Scientist: The target is a DUF2750 domain-containing protein from Mycobacteriales, possibly just one domain of it: MDETSAGAAAAAILDELVGPFYDADGVTGYLGLDGDDLARMVAAEQVIWVPLAGGTPVFPAWQFPDGRWVDERLLTVWQALRRAAEPWTAACWMCAPSADLDDQTAITYLTRGPRDPRRLDTVLARASEDGARWLQ

The starting binder is a nanobody, numbered sequentially along its chain: QVQLQESGGGLVQAGGSLRLSCVASGRTSSIIANVWFRQAPGKERKFVAAIIFGITFYAESVKGRFTISRDNAKNTVHLQMNSLKPEDTAVYYCHSIDGYNLDDYWGKGTQVTVSS

Folding the sequences together gives this model.
């Protein structure tokens, strides 16, 4: 039986693909920041975020591996995508598996294996190519 | 800002096939997800299938019979419906979600009627 109603199904799919999320209080508590610091980081694309309906930002948990601040490789990819795309588009891109990345997401490809700068170059090249297509 | 238009509905006998299309126009570059819903008379709209960046999702009742696909060049989403049953009779709605403002967009619907 399908458990999702029409209004809930889209949110559930996005949550399954990109989530789970911290809200701002979760991130500030987790990282010892105040809310003004977090707001500046959102504005400067120094953290990965997506807006809920109404604009309130939430923060995908996968960016905070091992209790540390955002993985800089993921942030570099995020910033590249954000030049061409809205936050949800960029986040979904990072969470979608690709044959070009050995059927892994950009996240898994970069963070589950040796720290090899060629992997980041590969993801960034793909992001640039897709970004160029979005700007058409 | 986005307009959706469905086509391809109609009357078909059980066991037959139909292919629905949904064409998006307007500011379509902001669409992140495409979803099909259906509504039988007197019932709630129910999820049928979704596609996000090539990742597909299906309601259990349609798995193996329906296939969702997207043609990015034409801003068109398709729902191929095979092995149709009378229980599939409904108005089918195209739905999209915008990554810009999280507004959702709905088509007007297309009737699918499957006769015994």

Where does it sit?

Colleague: On a mostly helical surface. The binder's framework and CDR2 meet the target's stretch from Ala6 to Leu17, while all three CDRs reach the region around the target's Glu86, Trp88 and Cys92. Every structure and outcome here is computed rather than measured.

Scientist: The first round puts leucine in place of Ile32 in CDR1 and serine in place of Gly99 in CDR3. Ile32 rests on the target's Trp88 and Thr89, and Gly99 grazes its Glu86 and Trp88. Is this a better binder?

Colleague: Yes, far better by prediction, and it becomes the current lead. Leu32 meets the target's Trp88 and Cys92, while Ser99 adds a faint touch on Thr89. Leucine's shape may fit better, but neither substitution can take sole credit.

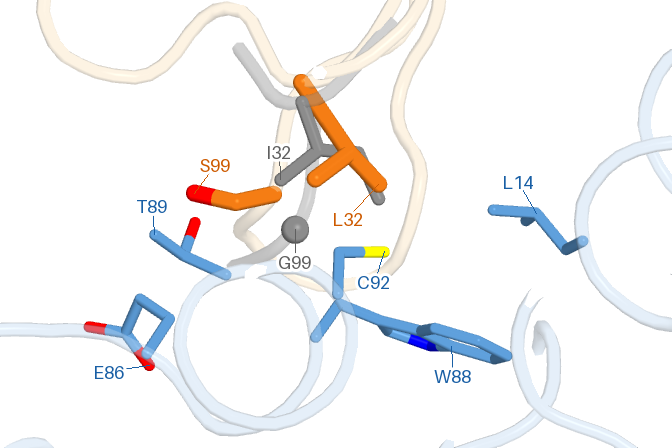
Leucine for Ile32 and serine for Gly99 near the target's Trp88, Thr89 and Cys92, with old side chains gray, new ones orange and target residues blue. These views use one predicted model apiece and draw its polar contacts as dashes; a bond that most other predictions lack is treated as absent in the text.

Scientist: Next is valine in place of Leu102, a CDR3 residue lying against the target's Leu14 and Trp88. Is that likely to hurt?

Colleague: Yes, it is predicted to hurt, so Leu102 stays. Valine makes no lasting target contact, probably because it is too short to reach that hydrophobic patch.

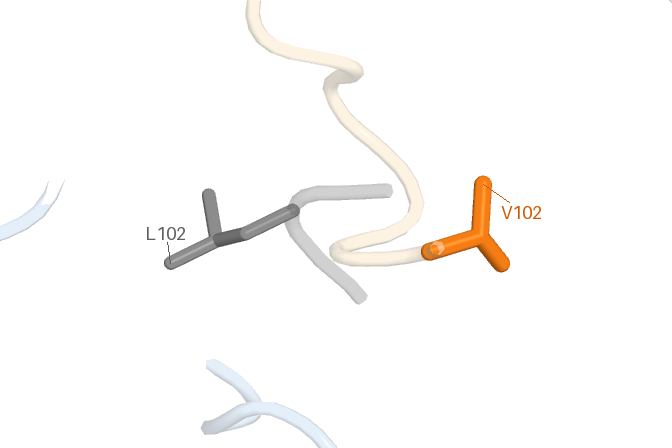
Valine for Leu102, with the old binder laid onto the new pose and no target residue close enough to draw.

Scientist: Take leucine in place of Ala33 in CDR1, where alanine has no stable contact with the target. Does binding weaken?

Colleague: It is predicted to strengthen, and this becomes the current lead. Leu33 reaches the target's Ala10 and Ile13, plausibly filling a nonpolar gap that alanine leaves open.

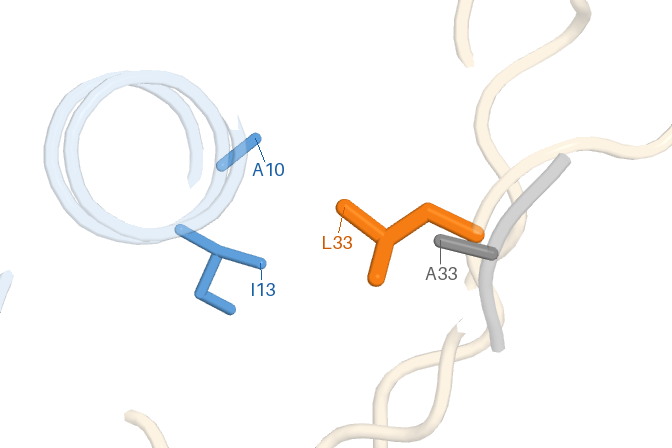
Leucine for Ala33 beside the target's Ala10 and Ile13.

Scientist: In CDR3, consider threonine in place of Asp98 and glycine in place of Ser99. Asp98 has no regular contact, and Ser99 brushes the target's Glu86, Trp88 and Thr89. Harmful or helpful?

Colleague: Neither, the predictions suggest, so the current lead stands. Thr98 also stays off the target, while Gly99 forms a backbone-to-backbone hydrogen bond with its Trp88. Serine seems dispensable here, which hints that Leu32 matters more in the first round.

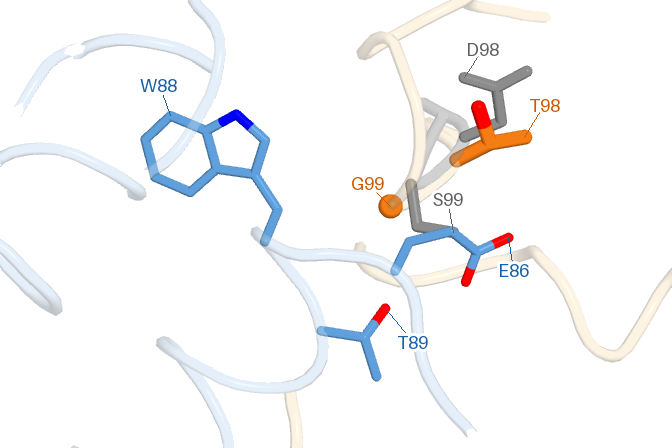
Glycine for Ser99 and threonine for Asp98, with the target's Glu86, Trp88 and Thr89.

Scientist: Now valine in place of Leu33, and glutamate in place of Phe53 in CDR2. Leu33 covers the target's Ala10 and Ile13; Phe53 covers its Thr89, Cys92, Trp93, Ala96 and Trp134. Is this stronger?

Colleague: No, it is modelled as far weaker and is dropped. Val33 only skims the target's Leu14, and Glu53 keeps only Cys92. Lost packing and a charge on a nonpolar surface could both contribute.

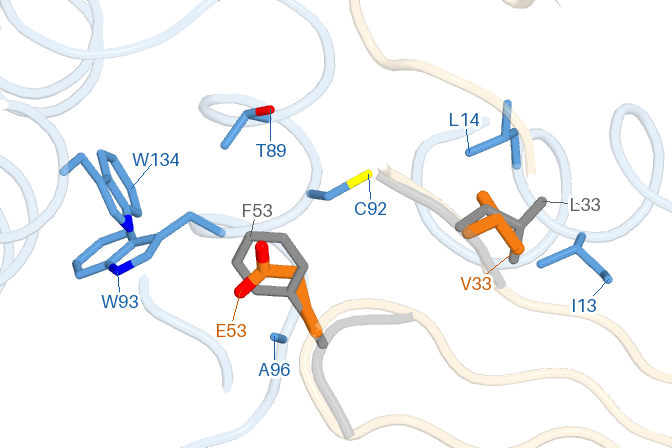
Glutamate for Phe53 and valine for Leu33, with the target's Ile13, Leu14, Cys92, Trp93 and Trp134.

Scientist: In CDR2, valine goes in place of both Ile52, which touches the target's Leu17, and Ile55, which touches its Ala96. How would you classify the effect on affinity?

Colleague: Enhancing, by prediction, and both substitutions enter the current lead. Each valine keeps the old contact, with Val52 adding the target's Cys92 and Val55 its Leu17. The binder's Ala50 now meets the target's Ile13, and its Ser99 hydrogen-bonds to Thr89, though its Leu102 loses Leu14. Smaller side chains may let the loop settle closer.

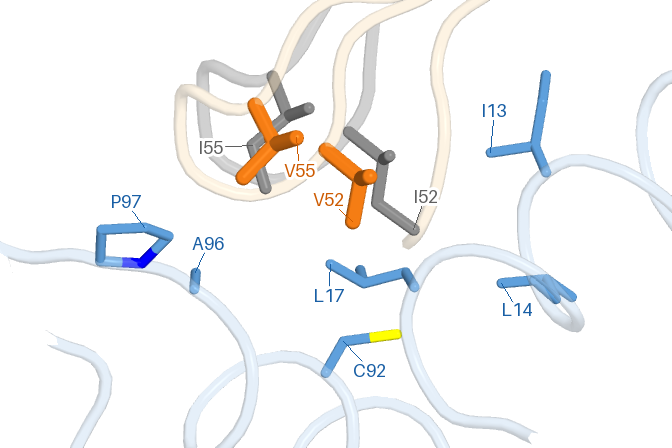
Valines for Ile52 and Ile55 near the target's Leu17, Cys92 and Ala96.

Scientist: What about isoleucine in place of Ala59 in CDR2, with valine in place of Ile97 in CDR3? Ala59 grazes the target's Met1 and Asp2, and Ile97 sits on its Ala10. A better binder?

Colleague: No, the two designs are predicted to be on par, so neither substitution is kept. Ile59 has no consistent contact, and Val97 only brushes the target's Ala10. Those contacts appear to tolerate some loosening.

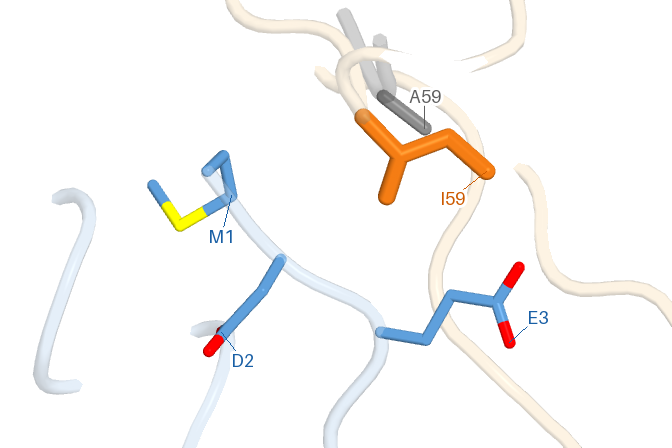
Isoleucine for Ala59, with the target's Met1, Asp2 and Glu3.

Scientist: Glutamate goes in place of Tyr100, which leans on the target's Glu86 from CDR3. Would that hurt the interaction?

Colleague: No, it is expected to stay about the same, and Tyr100 remains. Glu100 still lies against the target's Glu86 despite their like charges. Perhaps water screens the repulsion; the ring seems to add little.

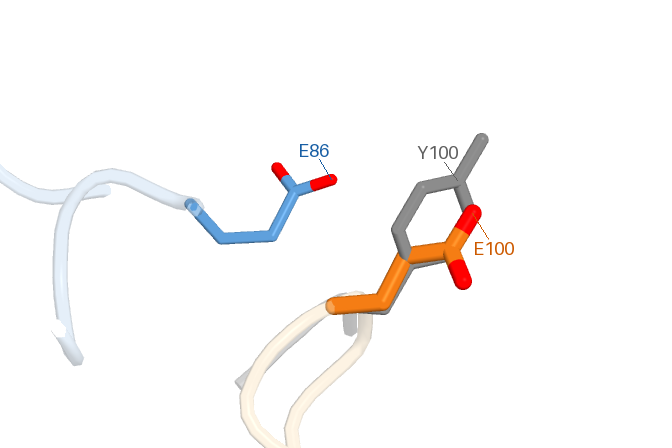
Glutamate for Tyr100 next to the target's Glu86.

Scientist: Then methionine in place of Ser99 and lysine in place of Tyr100. Both old residues touch the target's Glu86, and Ser99 hydrogen-bonds to its Thr89. Is this a weaker binder?

Colleague: Yes, weaker by prediction, so the current lead holds. Lys100 stays against the target's Glu86. Met99 gives up the hydrogen bond and reaches the target's Leu14 and Trp88, both of which the binder's Leu32 loses. Methionine may be crowding that leucine out, though lysine's part is not separated.

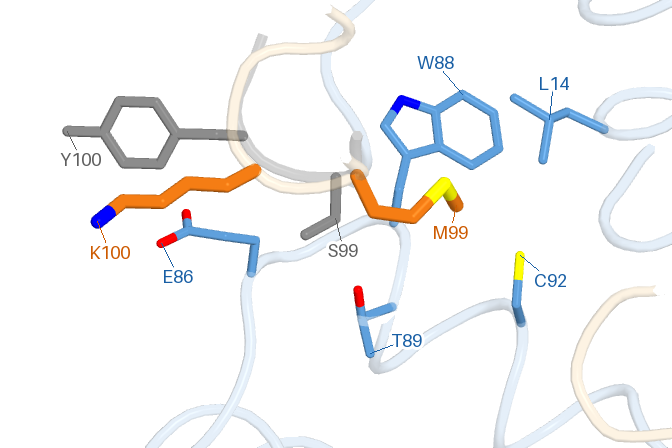
Methionine for Ser99 and lysine for Tyr100, with the target's Leu14, Glu86, Trp88 and Thr89.

Scientist: Suppose isoleucine goes in place of Leu33, and tyrosine in place of Phe53. Leu33 meets the target's Ala10 and Ile13, and Phe53 its Thr89, Cys92, Trp93 and Trp134. Helpful or harmful?

Colleague: Very harmful in the prediction, and both are discarded. Ile33 keeps its partners and adds the target's Leu14, while Tyr53 loses Trp93. The binder's Leu32 also leaves the target's Leu14, and its Phe47 leaves Ala9 and Ile13. Altered branching or the added hydroxyl may disturb the fit, but the contacts don't fully explain so large a drop.

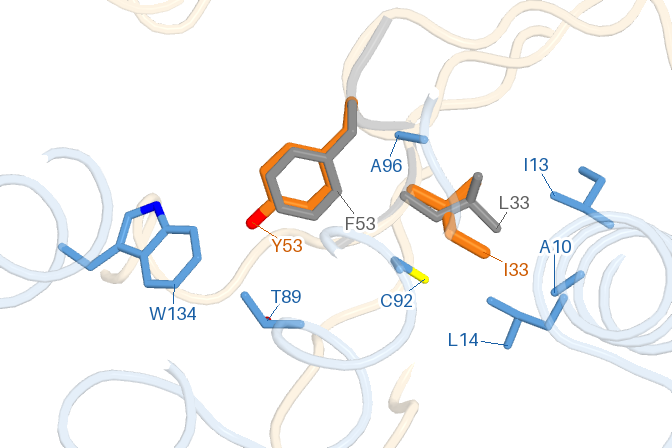
Tyrosine for Phe53 and isoleucine for Leu33, with the target's Ala10, Ile13, Leu14, Cys92 and Trp134.

Scientist: Next come histidine in place of Leu32 and tryptophan in place of Val52. Leu32 nestles against the target's Leu14, Trp88, Thr89 and Cys92, and Val52 against its Leu17 and Cys92. Is this stronger than the current lead?

Colleague: No, it is predicted to be far weaker and is set aside. No reliable binding arrangement emerges, so the new contacts are unknown. A polar ring at 32 or a bulky one at 52 could plausibly disrupt close packing.

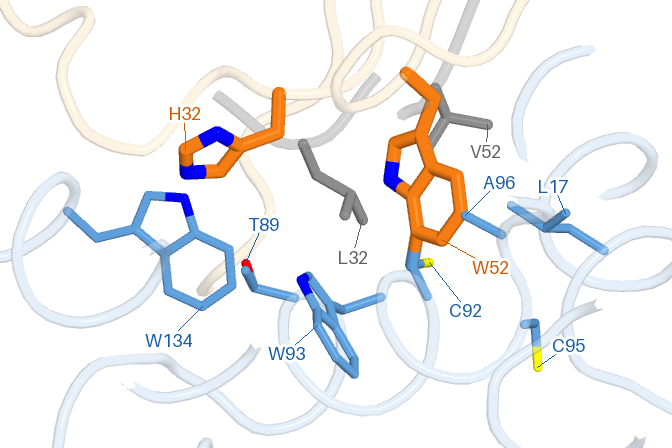
Tryptophan for Val52 and histidine for Leu32, with the target's Leu17, Thr89, Cys92 and Trp93.

Scientist: How would you classify tyrosine in place of Leu32, with proline in place of Ala59? Leu32 has those same partners, and Ala59 lightly touches the target's Met1 and Asp2.

Colleague: As sharply reducing predicted affinity, so the current lead stays. Tyr32 loses the target's Leu14, and Pro59 makes no lasting contact. The binder shifts, taking its Leu33 off the target's Ile13 and its Leu102 off Trp88. Tyrosine may be too large, and proline could strain the backbone.

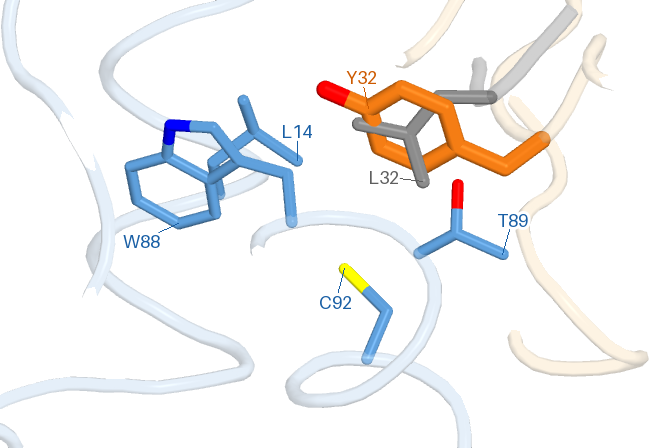
Tyrosine for Leu32 among the target's Leu14, Trp88, Thr89 and Cys92.

Scientist: Consider alanine in place of Ser99, which touches the target's Glu86 and hydrogen-bonds to its Thr89. Is that a better binder?

Colleague: No, they are computed to be on par, and Ser99 is retained. Ala99 still meets the target's Glu86 but has no hydroxyl, which suggests the hydrogen bond contributes little.

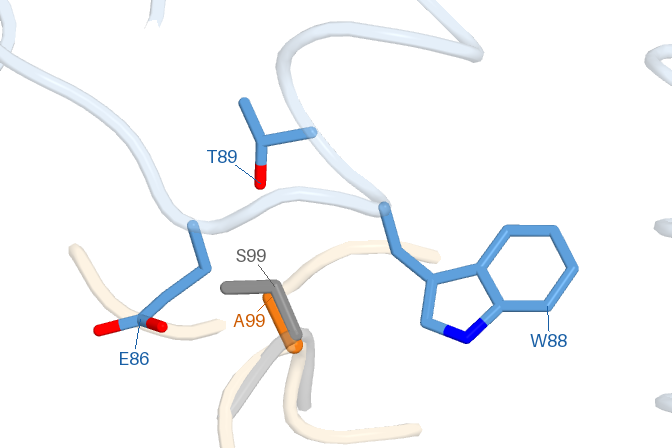
Alanine for Ser99 near the target's Glu86, Trp88 and Thr89.

Scientist: Now tyrosine in place of Leu33, on the target's Ala10 and Ile13, and arginine in place of Ser99, by its Glu86 and Thr89. Are they likely to hurt?

Colleague: Yes, badly, according to the prediction, and neither is adopted. Tyr33 keeps only the target's Ala10, and Arg99 merely grazes Glu86 and Thr89. The binder's Leu32, Ile97 and Leu102 lose the target's Cys92, Ala10 and Trp88, respectively. Extra bulk at either position may wedge the surfaces apart.

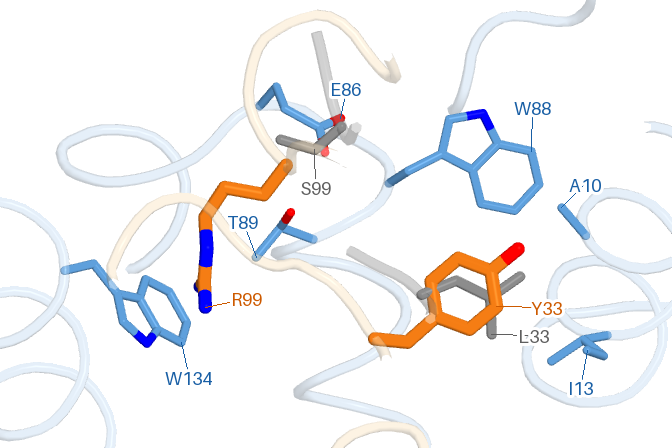
Arginine for Ser99 and tyrosine for Leu33, with the target's Ala10, Ile13, Glu86 and Thr89.

Scientist: Does leucine in place of Phe53, whose ring meets the target's Thr89, Cys92, Trp93 and Trp134, make a weaker binder?

Colleague: Not weaker, just equivalent by prediction, so Phe53 stays. Leu53 holds only the target's Cys92 and Trp93. Nonpolar contact with that pair may be enough, and both the glutamate and tyrosine variants lack the Trp93 contact.

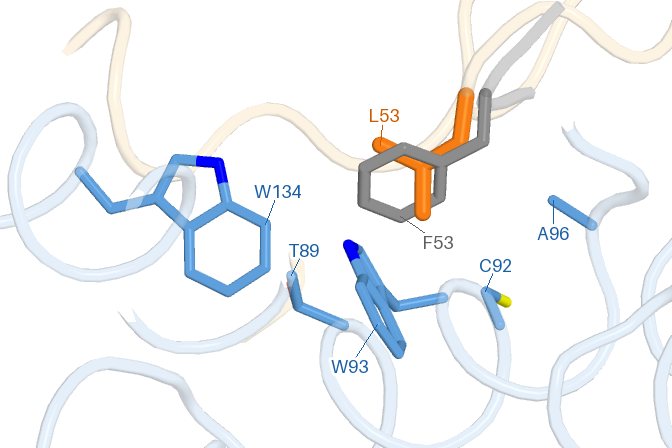
Leucine for Phe53, with the target's Thr89, Cys92, Trp93 and Trp134.

Scientist: And leucine in place of Phe53 together with tyrosine in place of Leu32, which contacts the target's Leu14, Trp88, Thr89 and Cys92? Harmful or helpful?

Colleague: The prediction is strongly harmful, leaving the current lead unchanged. Leu53 meets the target's Cys92, Trp93 and Ala96, but Tyr32 only skims Thr89. Since Leu53 alone is neutral, tyrosine is the likely cause, presumably too big for leucine's niche.

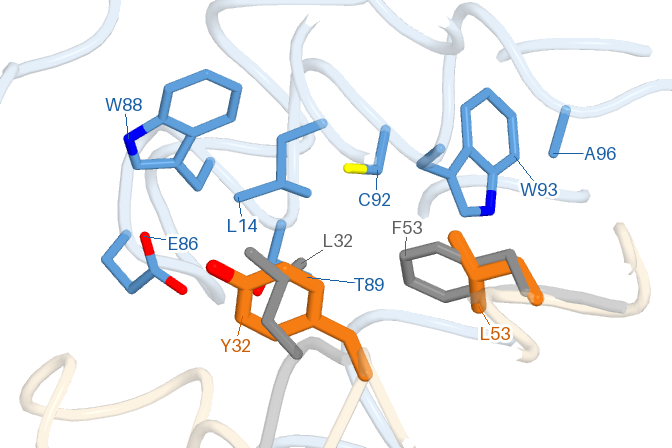
Leucine for Phe53 and tyrosine for Leu32, with the target's Leu14, Trp88, Thr89, Cys92 and Trp93.

Scientist: Which design comes out best overall?

Colleague: The one from the sixth round, carrying Leu32, Leu33, Val52, Val55 and Ser99. It is predicted to bind far better than the start, with a confidently modelled interface: QVQLQESGGGLVQAGGSLRLSCVASGRTSSILLNVWFRQAPGKERKFVAAIVFGVTFYAESVKGRFTISRDNAKNTVHLQMNSLKPEDTAVYYCHSIDSYNLDDYWGKGTQVTVSS

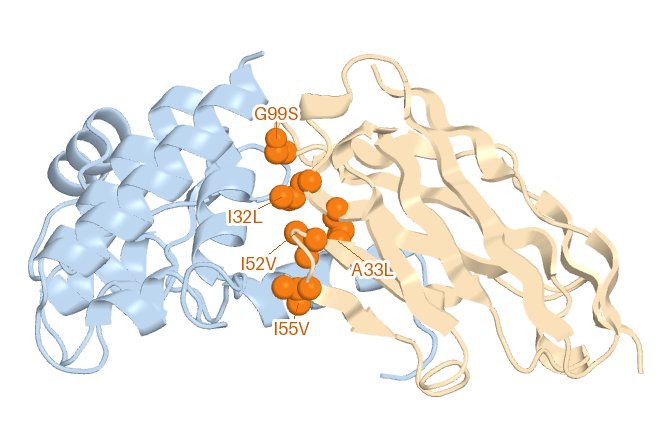
The final complex, with the target pale blue, the binder pale orange and side chains that differ from the start as orange spheres.

Scientist: So what does this target want from a binder?

Colleague: The predictions favor nonpolar side chains of the right size. That means leucine at binder position 32 against the target's Leu14, Trp88 and Cys92, at 33 against Ala10 and Ile13, and at 102 against Trp88. They favor valines at 52 and 55 over the target's Leu17, and phenylalanine or leucine at 53 on Cys92 and Trp93. The binder's unchanged Phe37, Phe47, Phe57 and Trp106 line the target's first helix.

Binder position 99 does well with a small residue, while 59, 97, 98 and 100 tolerate some change. Avoid tyrosine at 32 and shortening Leu102. With less certainty, since these substitutions come in pairs, avoid histidine at 32, replacing Leu33, large residues at 52 or 99, proline at 59, and polar groups at 53.